The target is a phage head-tail joining protein domain-containing protein from Pirellulaceae.

Target sequence: MSLIDDALSLHADVLEGAAGEAVTYQFGDLTIAIEQAVRGQSRFDAVQSDGDVYTEVRTVDWIVRRALMIDPDTEETVEPSVGATITDVGGAVYDVIPSLNPTGWRWSDARRVSYRIHTTLRQSAS

Starting binder sequence: SSEEDFFMKEALNDTLFLIRMAKDMPPDSPERKKKMEAYKSFLEALYKNYFKVFNEENRKILEKLLKMVQ

Folding the sequences together gives this model.
Amino acid sequence: MSLIDDALSLHADVLEGAAGEAVTYQFGDLTIAIEQAVRGQSRFDAVQSDGDVYTEVRTVDWIVRRALMIDPDTEETVEPSVGATITDVGGAVYDVIPSLNPTGWRWSDARRVSYRIHTTLRQSAS
Amino acid sequence: SSEEDFFMKEALNDTLFLIRMAKDMPPDSPERKKKMEAYKSFLEALYKNYFKVFNEENRKILEKLLKMVQ
Repeated sequence: MSLIDDALSLHADVLEGAAGEAVTYQFGDLTIAIEQAVRGQSRFDAVQSDGDVYTEVRTVDWIVRRALMIDPDTEETVEPSVGATITDVGGAVYDVIPSLNPTGWRWSDARRVSYRIHTTLRQSAS
Repeated sequence: SSEEDFFMKEALNDTLFLIRMAKDMPPDSPERKKKMEAYKSFLEALYKNYFKVFNEENRKILEKLLKMVQ
């Protein structure tokens, strides 16, 4: 095991304790109560339809241990899906979206312990 | 490895984002104080125990973060 992996494990533990939030993941009929999700941000350079690259695209990321993404009926681990939602304790809804990763997520660490789920804040209809 | 360096950079940038969020909390909030103390303690442990194995870019990011939590 590398020292960098050890540092990443320490980082994950500290951030869950200090910054973990309870959120609800929903995809179709699947609902998962996630006790600790950590907010992050990803930045992507966007290519405009005219071919110019000028503005980064930013996502709100949710760092969630794979072990917490458990279907409560089957007790199987699930991967996040584009089209799912994450709702925070305040009721704000974030849509899981494709980015440079068409799946809507990537691994957050080399040991594949955590998903990094890419979302965007759903705008209010009001 | 370059993969490990990438994930460490992402982790340090996540910490930066969280520090900025904590600084937007009310100045006298016990929650803000708890978060900032946790981030400071963690960053100091990273520096003490892992700084020598970080690449140059990640060393610079860690040093920036340490200044932000002083």

Every structure here is computed rather than measured, so all statements about binding are predictions.

## Candidate 1

Q: What happens when the starting binder receives E10Y and F54K?

A: The pair is predicted to be harmful. Binder Glu10 forms salt bridges with target Arg106 and Arg116, which neutral tyrosine cannot do, while Phe54 only grazes the target. Losing the charge may matter, but the new complex is too uncertain to interpret.

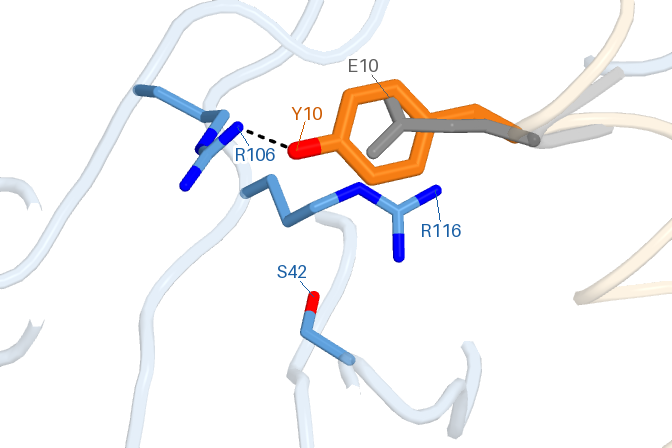
E10Y near target Arg106 and Arg116, with the old side chain gray, the new one orange and target residues blue. The close-ups each come from a single predicted structure, whose polar contacts are dashed; the description keeps to bonds found in a majority of the models.

## Candidate 2

Q: How about F7A with M8E, in the first helix?

A: The prediction is strongly harmful. Binder Phe7 and Met8 both rest on target Leu8, and Phe7 also covers the target's Ser108–Ala110 loop. No reliable binding arrangement emerges, plausibly because both substitutions remove hydrophobic surface.

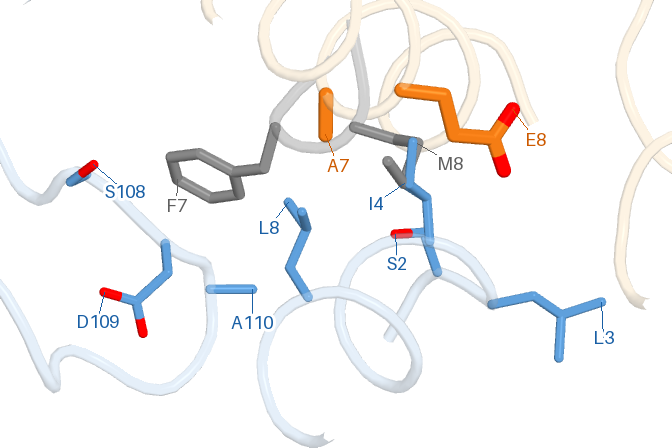
F7A and M8E near target Leu8 and Ser108–Ala110.

## Candidate 3

Q: What do M8K and F42Y do?

A: They are predicted to be harmful. Binder Tyr42 keeps phenylalanine's contacts and adds a hydrogen bond to target His11, but binder Ala11 loses its backbone hydrogen bond to that histidine. Binder Lys8 shifts from target Leu8 to Ile4. The new bond apparently cannot offset these disturbances.

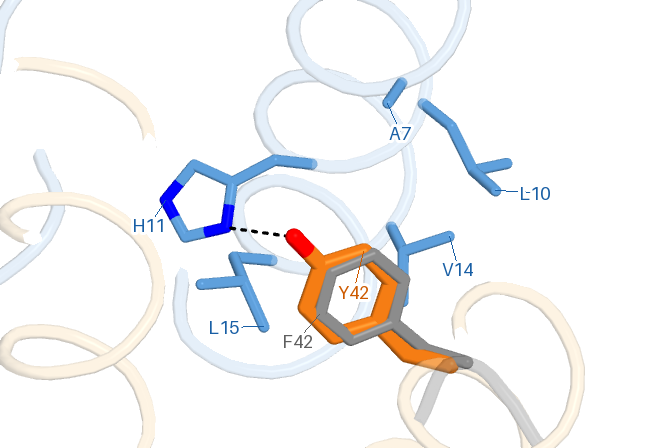
F42Y beside target Leu10, His11 and Val14.

## Candidate 4

Q: What comes of E10D and N13I?

A: They are predicted to be harmless, with no real gain, so the starting design remains the reference. The shorter binder Asp10 keeps both arginine salt bridges. Binder Ile13 reaches target Arg43, where asparagine had no lasting contact, to no evident benefit.

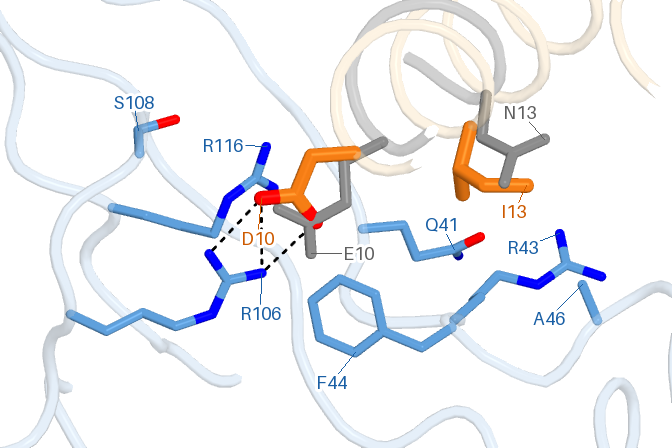
E10D and N13I near target Arg43, Arg106 and Arg116.

## Candidate 5

Q: What about V53A and F54Y, where the second helix ends?

A: This pair is predicted to be very helpful and becomes the reference. Binder Ala53 touches target Ile4 as well as valine's partner, Leu3. Tyr54 settles against target Ile4, which phenylalanine only brushed. A smaller neighbor may let the ring sit closer, though neither substitution is tested alone.

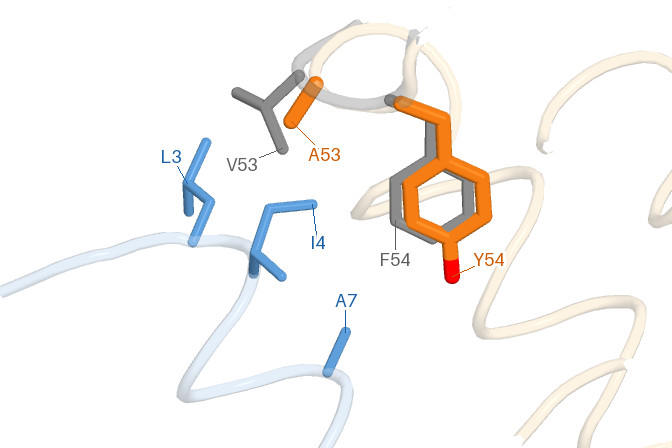
V53A and F54Y beside target Leu3, Ile4 and Ala7.

## Candidate 6

Q: How does the reference respond to E10Q and L18Y?

A: The combination is predicted to be very harmful. Binder Gln10 replaces its salt bridges with hydrogen bonds to target Arg106 and Ser108. Binder Tyr18 bonds to the backbone of target Arg39 but leaves Leu15. These polar contacts seem a poor trade for charge pairing and leucine's fit.

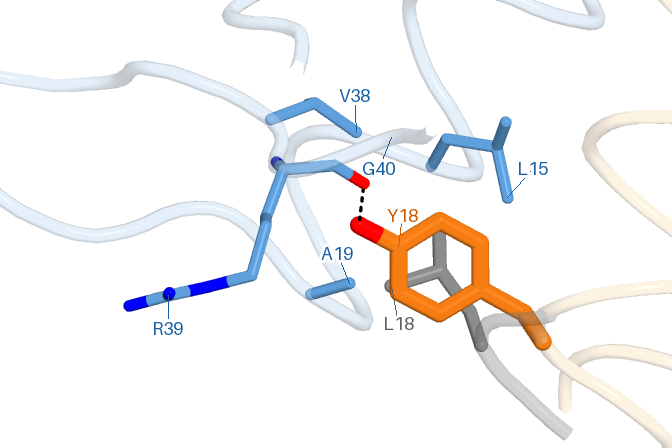
L18Y among target Leu15, Ala19, Val38 and Arg39.

## Candidate 7

Q: What follows from E4L and L46G?

A: They are predicted to be harmful. Binder Leu4 removes a negative charge near target Asp5 but gives up a hydrogen bond to Ser2. Binder Leu46 makes only light contact here, yet glycine could weaken its helix. Binder Tyr54 also loses target Ile4.

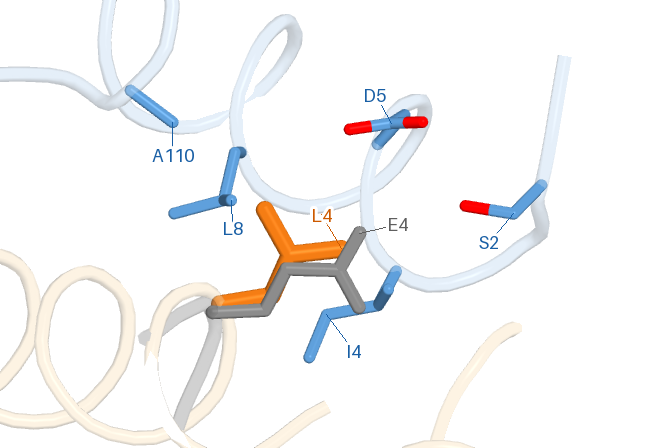
E4L near target Ser2, Ile4 and Asp5.

## Candidate 8

Q: And E4D with F7E?

A: The predicted effect is very harmful. Binder Asp4 loses the bond to target Ser2 while staying near Asp5. Binder Glu7 bonds to the backbone of target Ala110 but replaces a ring with a charge beside Asp109, inviting repulsion. Binder Glu10 also loses its salt bridge to target Arg116.

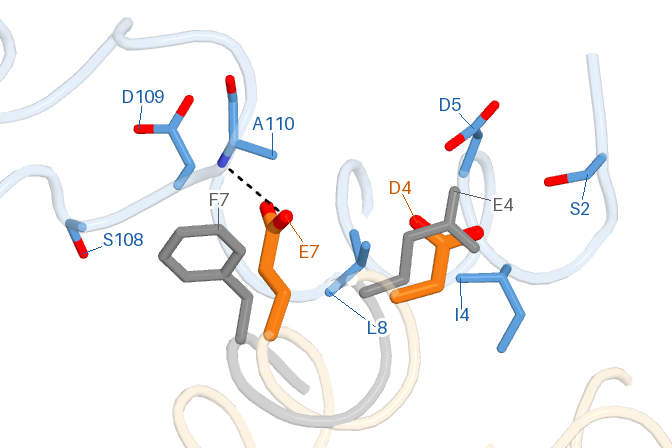
F7E and E4D near target Ser2, Asp5, Leu8 and Asp109.

## Candidate 9

Q: What if F7E is paired with D14S?

A: This too is predicted to be very harmful. Besides losing the Phe7 ring, the binder loses Asp14, whose charge pairs with target Arg116. The model cannot place the binder with confidence, so any new contacts are unknown.

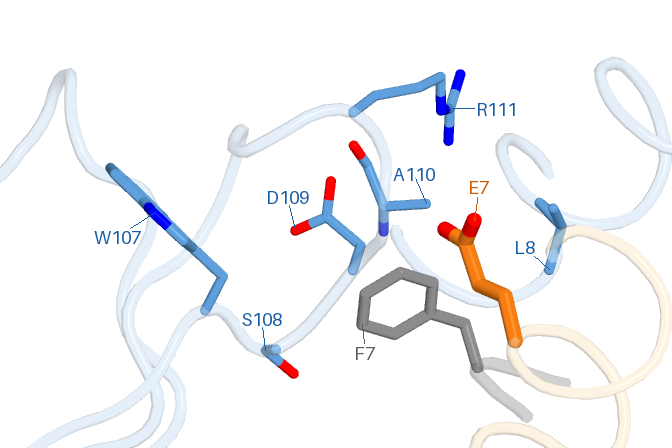
F7E near target Leu8 and Ser108–Ala110.

## Candidate 10

Q: How do F7L and L12Y fare?

A: They are predicted to be strongly harmful. Binder Leu7 keeps most of phenylalanine's partners but misses target Ser108, while Tyr12 leans more fully on target His11 than leucine did. Hydrophobicity alone may not suffice at position 7, though these modest changes hardly explain so large a drop.

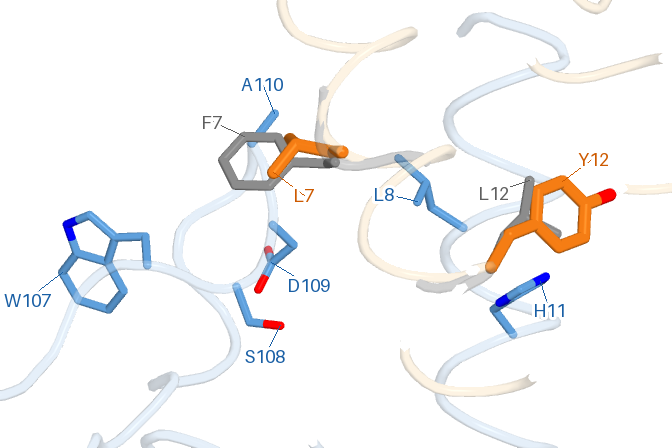
F7L and L12Y near target Leu8, His11 and Ser108–Ala110.

## Candidate 11

Q: What does E10D do alongside N49K?

A: The pair is predicted to be helpful, and both substitutions enter the reference. Binder Asp10 retains the salt bridges, and binder Phe6 gains contact with target Arg106. Both also happened in candidate 4 without benefit, and position 49 has no stable target contact before or after, so the gain is largely unexplained.

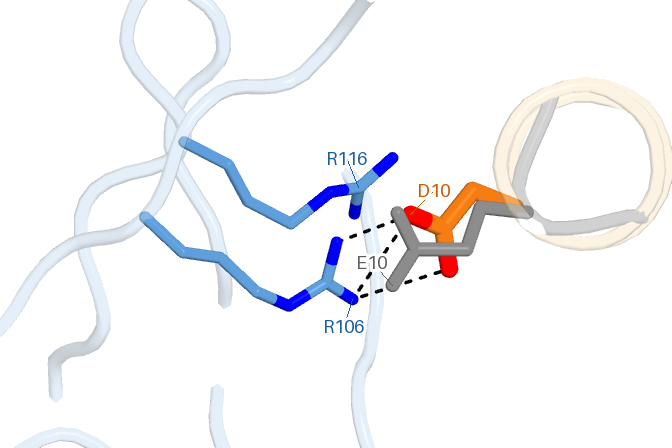
E10D beside target Arg106 and Arg116.

## Candidate 12

Q: What about F17Y and F42L?

A: Together they are predicted to be helpful and are carried forward. Binder Tyr17 lies on the target's Arg39–Gln41 strand as phenylalanine did. Leu42 keeps target Leu10, His11 and Val14 and adds Leu15, while binder Leu46 now packs against target Ala7 and His11. The smaller leucine may let the helices nest more closely.

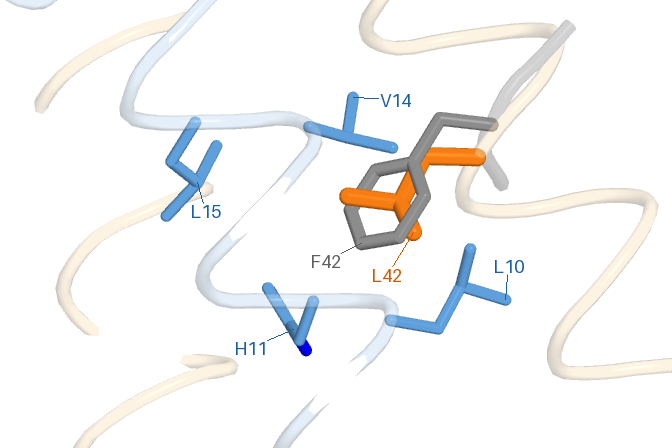
F42L against target Leu10, His11, Val14 and Leu15.

## Candidate 13

Q: What is the effect of F7M and L46F?

A: It is predicted to be harmful. Binder Met7 keeps the ring's partners and adds target Trp107, and Phe46 keeps leucine's. However, binder Met8 loses target Ala7 and binder Leu12 loses target His11. A flexible methionine or a bulkier ring may disturb the surrounding fit.

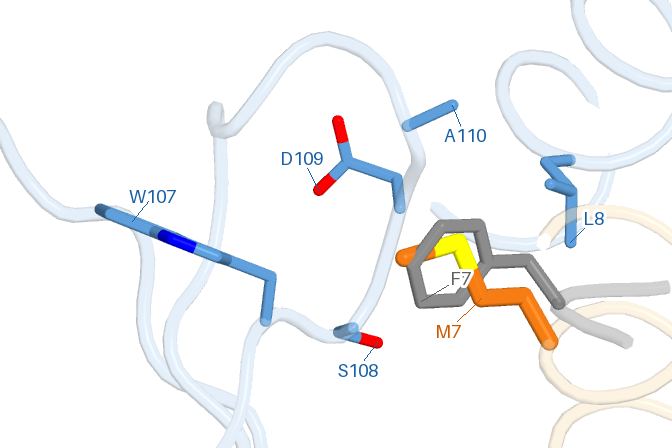
F7M near target Leu8 and Trp107–Ala110.

## Candidate 14

Q: How about F6Y with Y17N?

A: These are predicted to be harmless, changing little, and the reference stays. Binder Tyr6 rests on target Arg106 as phenylalanine did. Asn17 trades packing along the target strand for a hydrogen bond to Gln41, suggesting that a ring is optional here.

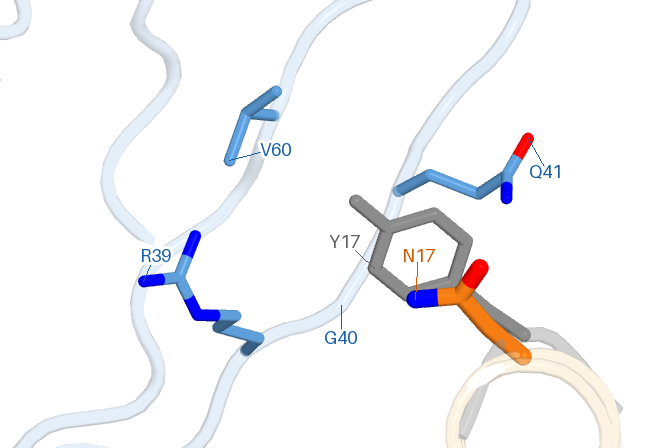
Y17N beside target Arg39, Gly40 and Gln41.

## Candidate 15

Q: What do Y39R and L42I bring?

A: They are predicted to be very harmful. Binder Arg39 abandons tyrosine's contact with target Leu15, and Ile42 loses target Leu10 and His11. Binder Lys35 also loses its hydrogen bond to the backbone of target Ala18. Added charge and a branch close to the backbone may both suit this largely nonpolar face poorly.

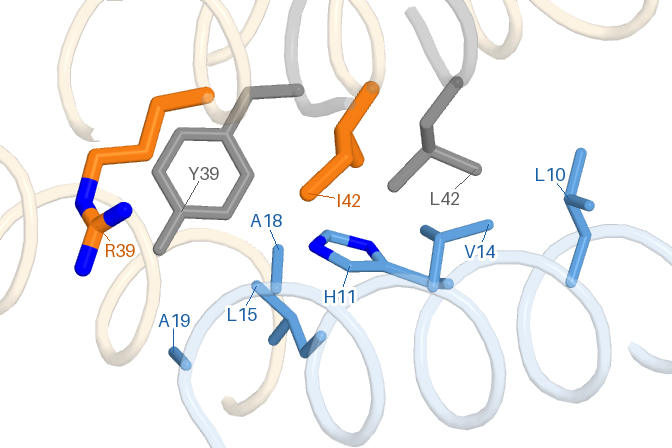
L42I and Y39R along target Leu10, His11, Leu15 and Ala18.

## Candidate 16

Q: What results from L18F and A38M?

A: The prediction is very harmful. Binder Phe18 adds target Val38 to leucine's partners, and Met38 presses on target Ala18, which alanine only skimmed. Yet binder Leu12, Asp14 and Met21 each lose a contact, as though the extra bulk props the interface open.

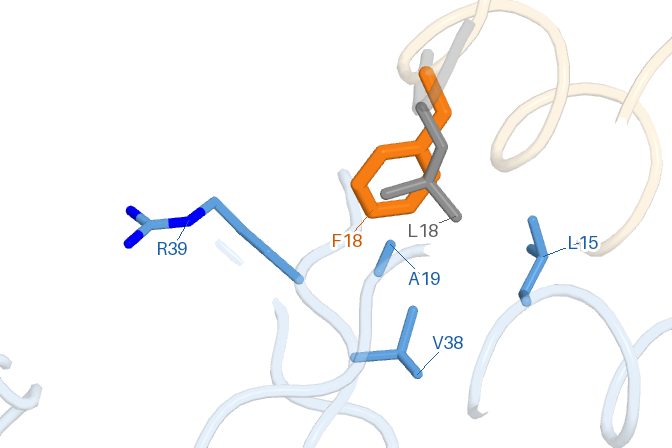
L18F among target Leu15, Ala19, Val38 and Arg39.

## The final design

The best design is candidate 12, carrying E10D, F17Y, F42L, N49K, V53A and F54Y. It is predicted to be a large improvement on the start, with a confidently modelled interface.

Final sequence: SSEEDFFMKDALNDTLYLIRMAKDMPPDSPERKKKMEAYKSLLEALYKKYFKAYNEENRKILEKLLKMVQ

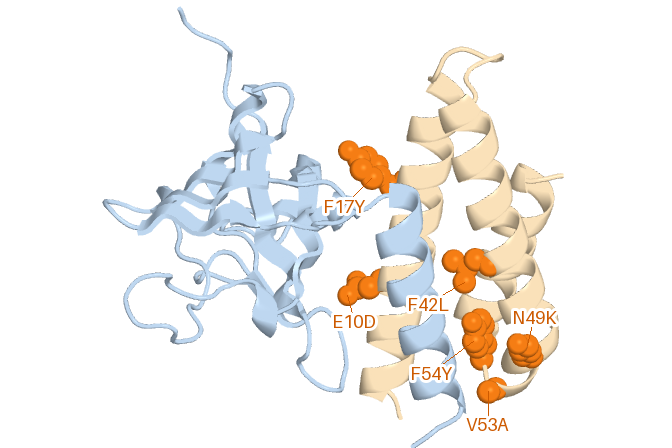
The final complex, with the target pale blue, the binder pale orange and substituted side chains as orange spheres.

## What the predictions favor

Because substitutions come in pairs, preferences at single positions are inferences. On the binder's first helix, the predictions favor Phe7 over target Leu8 and the Ser108–Ala110 loop, with nonpolar Met8 alongside. They favor acids at binder positions 10 and 14 facing the target's Arg106 and Arg116 patch, and leucine at 18 against target Leu15 and Ala19. Binder position 17 appears to accept either a ring or a hydrogen-bonding amide.

On the second helix, they favor closely fitted, uncharged side chains: Tyr39, Leu42 and Leu46 along the target's Ala7–Leu15 helix face, then small Ala53 and neighboring Tyr54 at target Leu3 and Ile4.

They disfavor pairs that replace binder Phe7, especially with an acid near target Asp109, neutralize position 10 or 14, put charge at 8 or 39, or add bulk at 18, 38 or 46. An extra hydrogen bond or contact seldom appears worth disturbing the existing fit.